# Side-chain swaps in a minibinder against a CASTOR ACT domain-containing protein

Target, a CASTOR ACT domain-containing protein: MKLKRICAEFSVCKLSRSADLAKLDMTSGFWFLGKTDQEVSLVCETPLVPCHTEEREDGFMAFRIEGILDFSLIGILSELSTILADHGIGIFAVSTFNTDYILVKKENYESALMHLEAAGYTVTGPKEED

Starting minibinder: GPREGRHPRFGNYTVLDTVEELDRFVRNREIPESSPVLVNLPLDPGPDESREELAERIARALSILAEGLPDDEYDFSVTGVDNIFAALIRRRPQ

A model of the two together, with the target as the first chain:
Amino acid sequence: MKLKRICAEFSVCKLSRSADLAKLDMTSGFWFLGKTDQEVSLVCETPLVPCHTEEREDGFMAFRIEGILDFSLIGILSELSTILADHGIGIFAVSTFNTDYILVKKENYESALMHLEAAGYTVTGPKEED
Amino acid sequence: GPREGRHPRFGNYTVLDTVEELDRFVRNREIPESSPVLVNLPLDPGPDESREELAERIARALSILAEGLPDDEYDFSVTGVDNIFAALIRRRPQ
Repeated sequence: MKLKRICAEFSVCKLSRSADLAKLDMTSGFWFLGKTDQEVSLVCETPLVPCHTEEREDGFMAFRIEGILDFSLIGILSELSTILADHGIGIFAVSTFNTDYILVKKENYESALMHLEAAGYTVTGPKEED
Repeated sequence: GPREGRHPRFGNYTVLDTVEELDRFVRNREIPESSPVLVNLPLDPGPDESREELAERIARALSILAEGLPDDEYDFSVTGVDNIFAALIRRRPQ
């Protein structure tokens, strides 16, 4: 199973449930926006964070699951989460129609990918110094 | 018009490909109770579309999702990846 590095730094934000979402500039970059009866959540590249957030947390790096869009993809997020939790690494997961994106704090990023490689995952994409 | 698809994670789903289809589905309460609706919109400008016009139609799509779906019944998520605006609309579990 393949994982791909995403060459960007991300922030996880909580927006007001009354925020005017139509005023967000959502035409470029990677972003995820979710709305429930409890919150409005935005994940985006750090330079694109809106100026008014209720909370924000910076310093995330990401990778995504590459490959098969079938039943095995459903189980892979659970496996990744368990492996990383066993090494004390917390994740924030974003599920899209096509795959899952996994965010970890920057200080844990290379360690997380190393533990996943040791568990049999193949990691592709440029390293930061590349 | 609306399309149907099958997804390994979501099962059967309905696909909407335009803001006009999204507007109609939300206004007419056509969103199914047991299956999700996927909205796929390009994030690249069309041949005669300015970046401002692109931003306006994306803002309109977000407004329909945020204001047209009852907060106590529906969750939605939207991603912008690979120049595709992809929204997933689901009825909240009880």

All structures and binding outcomes here were computed rather than measured.

## The pairing strand and the N-terminal loop

So here's the deal with the Y13P+S77A+T79S variant: it was predicted to bind about as well as the starting design, which remained the reference. Binder Y13 had rested against target F97, and proline gave that up. On the binder strand that pairs with the target, A77 lost target F32, while S79 kept F32 but lost T96. Those contacts seemed dispensable, though a new hydrogen bond from binder R9 to the target's T96 backbone may have compensated.

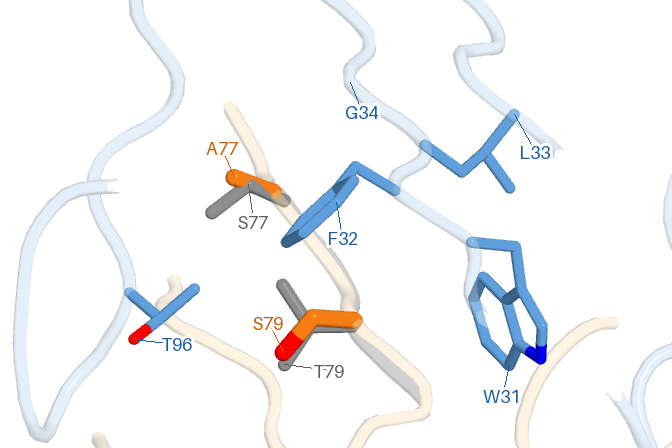
T79S and S77A near target F32, L33, G34 and T96, with old side chains gray, new ones orange and target residues blue. In every panel, a dashed line is a polar contact in that particular model; the description keeps to bonds found in a majority of the models.

Compared with the reference, the binder carrying H7I+D71W+F85I showed a loss of predicted affinity. I7 still touched target F97 but could not make histidine's hydrogen bond to its backbone. W71 traded salt bridges with target R17 and K35 for packing and a backbone hydrogen bond, while I85 stayed on target W31. The lost polar contacts were plausible culprits, but no swap was isolated.

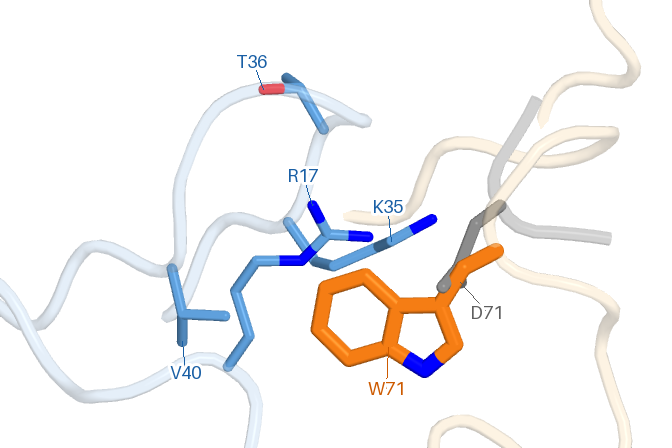
D71W beside target R17, K35, T36 and V40.

L38F left the modelled complex about as stable as before. Leucine and phenylalanine both met target F97 from this strand position, so the larger ring apparently added little.

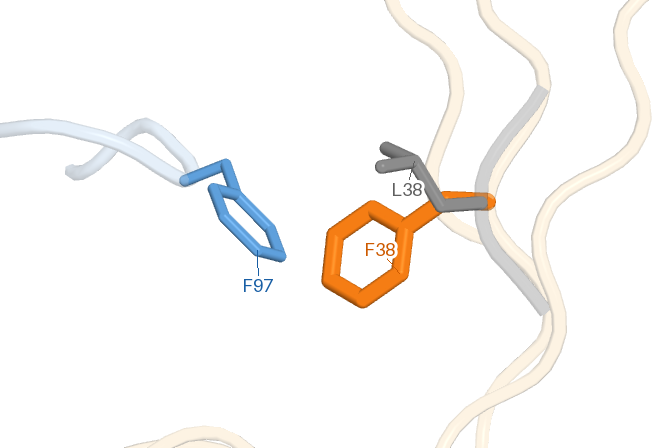
L38F next to target F97.

For this binder, P8M was computed to be binding-neutral. The loop proline had touched target L69, whereas the longer methionine reached target D70 and F71. Binder R9 picked up L69 and hydrogen bonds to the target backbone, without a net benefit.

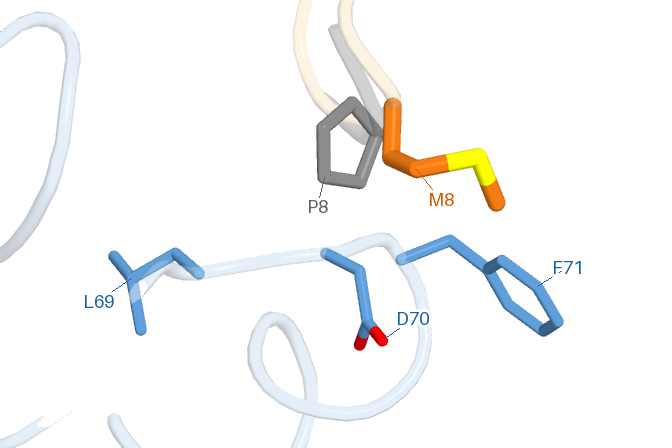
P8M with target L69, D70 and F71.

## The binder's sheet and helix around target W31 and F97

I'd call V81A a predicted winner, and it became the reference. At the end of the pairing strand, valine had contacted target F30 and Y101; alanine kept Y101 and met T96 instead of F30. The smaller side chain may have let the strand settle more comfortably.

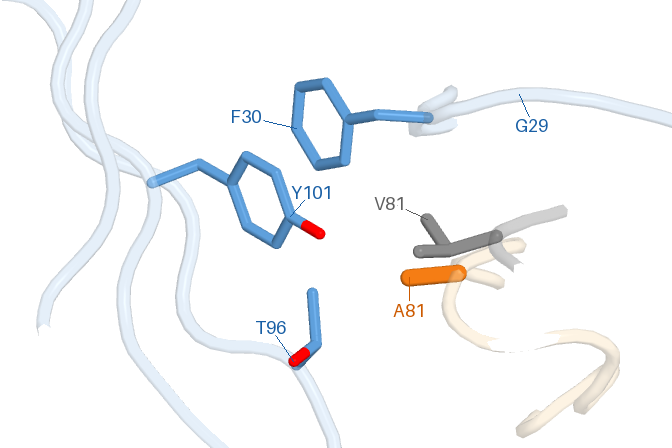
V81A among target G29, F30, T96 and Y101.

The R9K+L43Y+G80K variant was predicted to bind far worse. K9 kept the salt bridge to target D100 but lost S95, and loop residue Y43 hydrogen-bonded to the target's M26 backbone. K80 retained backbone pairing with target W31 and added a hydrogen bond to G29, yet its neighbours T79 and A81 lost target F32 and Y101, respectively. Lysine may have disturbed the strand, though the blame could be shared.

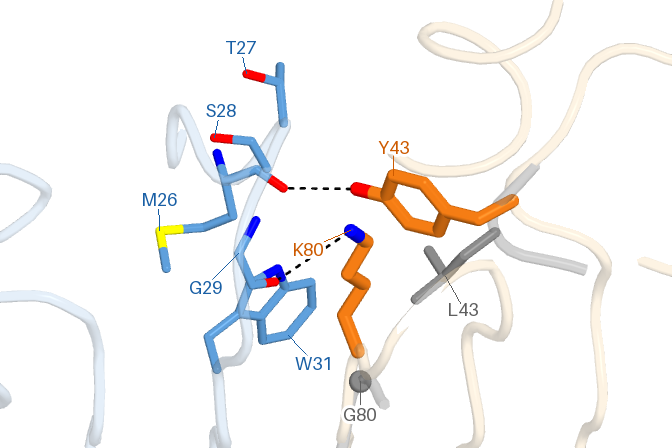
G80K and L43Y near target M26, G29 and W31.

Against the reference, the binder carrying R51E showed essentially no change in predicted affinity. Neither residue at this helix position touched the target consistently, which probably explains why reversing the charge mattered so little.

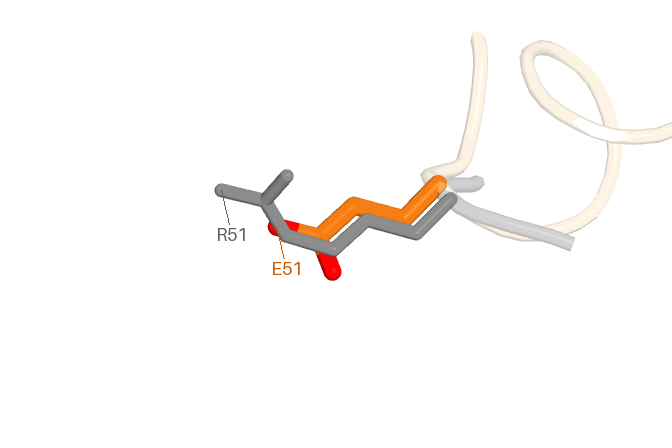
R51E, with no target residue near enough to draw.

N40L stabilized the modelled complex and was carried forward. The strand's asparagine had made no lasting target contact, whereas leucine lay against target F97. This lone swap suggested that the aromatic ring had room for another hydrophobic partner.

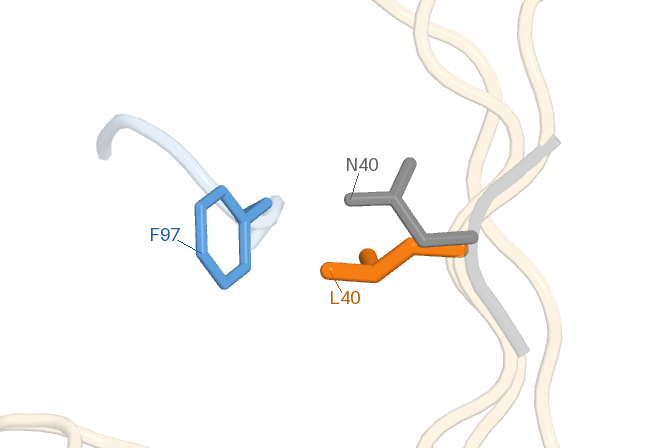
N40L beside target F97.

For this binder, V37L+L38M+I58V helped predicted binding, and all three swaps joined the reference. Binder L37 stayed off the target, and M38 maintained contact with target F97. In the helix, I58 had only grazed target M26, but V58 nestled against M26 and W31. Binder R51 also gained a salt bridge to target D25, and binder Y13 contacted F97. I'd infer a general repacking, with no single swap entitled to the credit.

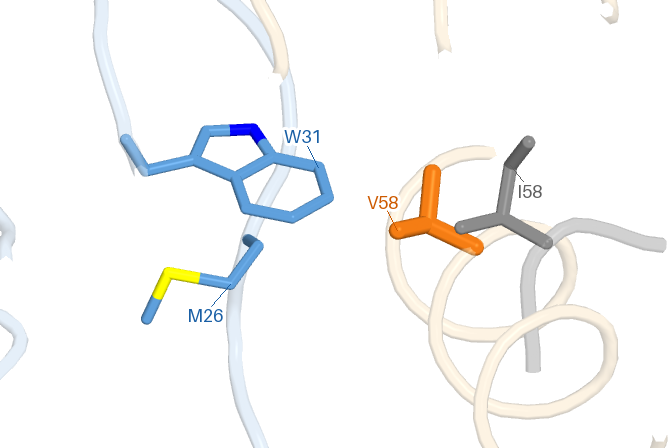
I58V with target M26 and W31.

I'd call L43M+R51L+V78F a loser for predicted binding, by a wide margin. Binder position 43 remained peripheral, and L51 lost the salt bridge to target D25. F78 kept valine's packing against target W31 and backbone bond to L33, while binder R9 left target L73 and I74. A bulky ring may have strained the pairing strand, but the contacts did not explain so large a drop.

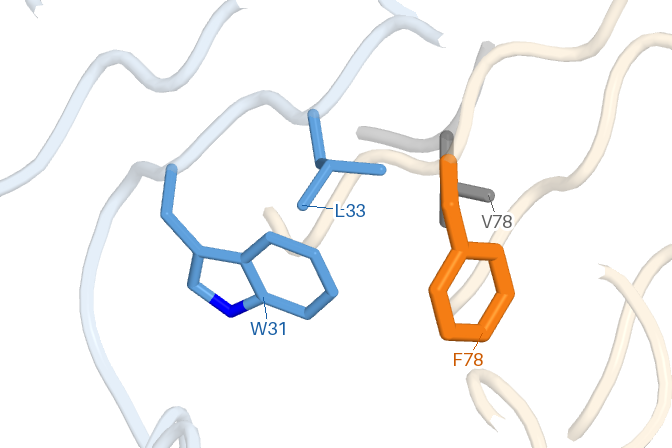
V78F next to target W31 and L33.

Here's the deal with R51E on this newer reference: predicted binding was again about the same. This time it removed the salt bridge to target D25, but glutamate hydrogen-bonded to target T27, and binder A55 reached D25. The bridge therefore looked replaceable. The reference kept arginine.

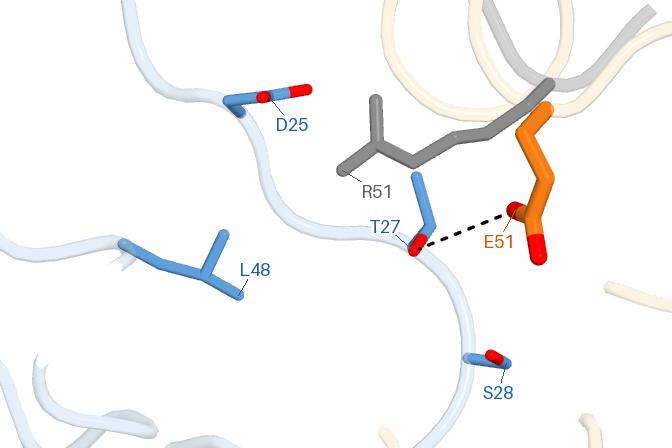
R51E near target D25, T27, S28 and L48.

Relative to the reference, the binder carrying L40A+I84V+R92P showed a large loss of predicted affinity. Both shortened strand residues, A40 and V84, fell out of contact with target F97, and loop residue P92 lost target D37. Uncovering F97 was a reasonable explanation given the N40L result, although proline could also have altered the loop.

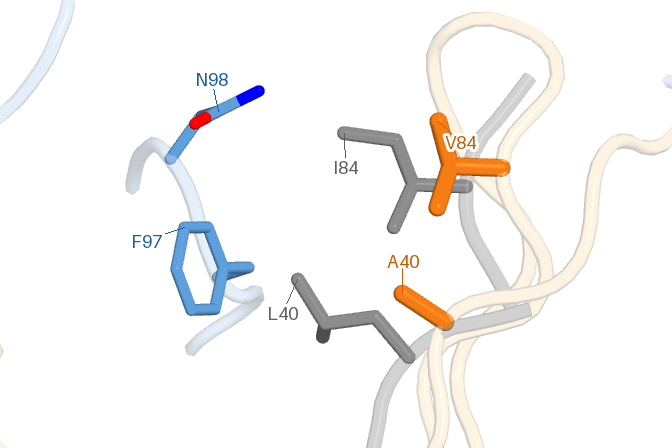
I84V and L40A with target F97 and N98.

F10V+M38N+T79L destabilized the modelled complex. V10 lost target S95, polar N38 lost target F97, and binder H7 let go of F97 too. L79 added target F30 to its T96 contact, and binder R9 reached F97, but these gains apparently could not offset the thinner hydrophobic packing.

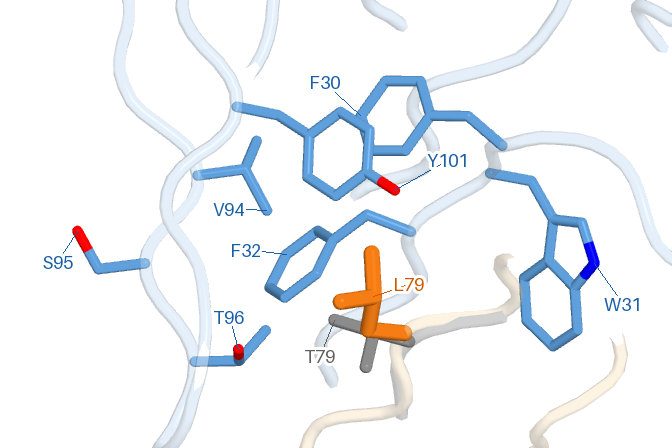
T79L among target F30, F32, T96 and Y101.

## The end of the pairing strand and nearby loops

For this binder, G80I hindered predicted binding. Isoleucine preserved the backbone bond to target W31 and reached M26, but binder V58 lost W31. A branched side chain where glycine had none may have interfered with the helix's packing.

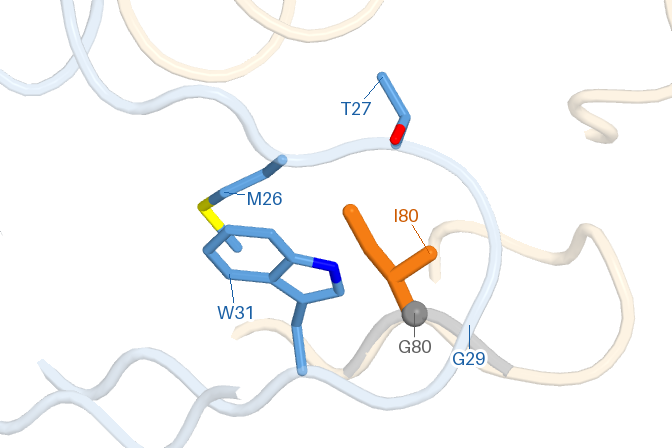
G80I beside target M26, T27, G29 and W31.

I'd call H7Y+Y13V+G80I neutral for predicted binding, and it was not kept. Y7 touched target F97 without histidine's hydrogen bond, and V13 lost F97. I80 now contacted target M26, S28 and W31, while binder R9 gained a salt bridge to target D70. The accompanying swaps seemed to offset G80I's cost, so glycine was not an absolute requirement.

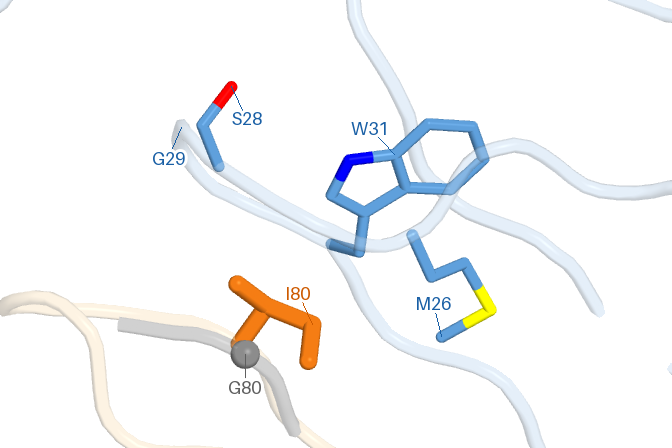
G80I with target M26, S28, G29 and W31.

The R9H+D82L+I84T variant was expected to bind worse. H9 exchanged arginine's salt bridge to target D100 for hydrogen bonds to S95 and D100, and lost target L73 and I74. L82 could make neither aspartate's salt bridge to target R64 nor its hydrogen bond to N98. T84 lost target F97. Any of these losses could have contributed.

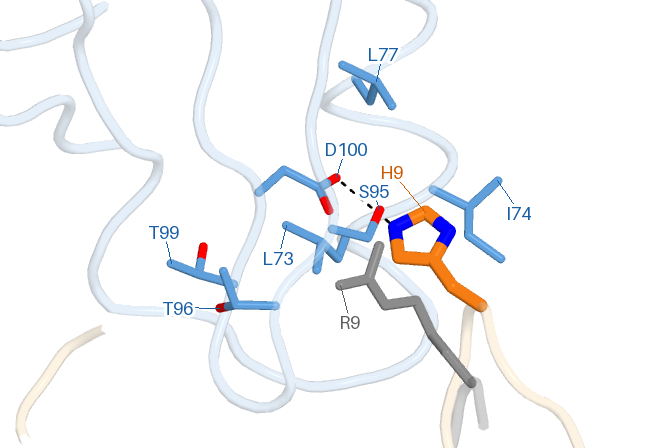
R9H near target L73, I74, S95 and D100.

## The whole interface

The best design carried V37L+L38M+N40L+I58V+V81A. It was predicted to bind far better than the start, with a confidently modelled interface.

Its sequence: GPREGRHPRFGNYTVLDTVEELDRFVRNREIPESSPLMVLLPLDPGPDESREELAERVARALSILAEGLPDDEYDFSVTGADNIFAALIRRRPQ

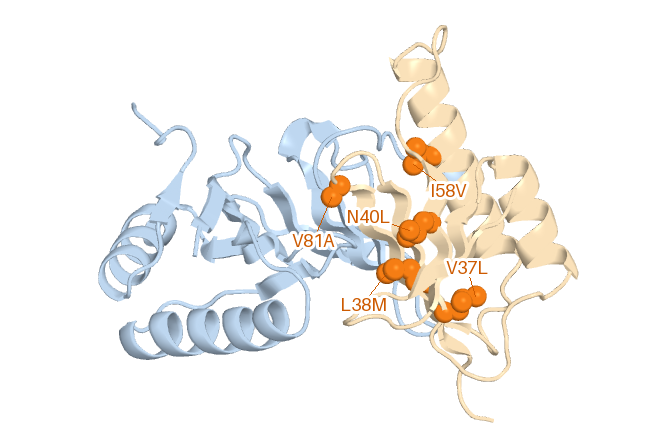
The final complex, with the target pale blue, the binder pale orange and side chains that differ from the start as orange spheres.

The predictions favored a binder strand whose F76, V78 and G80 backbones paired with target K35, L33 and W31. Small residues suited its end: alanine beat valine at 81, and glycine was the safest choice at 80. Nearby, hydrophobic binder residues V58, L62 and F85 covered target W31.

They also favored surrounding target F97 with nonpolar side chains at binder positions 38, 40 and 84, with the cleanest evidence for L40. Binder R9, D71 and D82 supplied charges complementary to target D100, K35 and R64, although none was tested alone. Binder positions 8, 13 and 51 looked more forgiving.

On these predictions, I'd avoid shrinking the F97 partners at 38, 40 and 84 or making them polar, removing those complementary charges, and adding bulk at 78 or 80. Most of those warnings came from combined swaps, so they say less about any one position.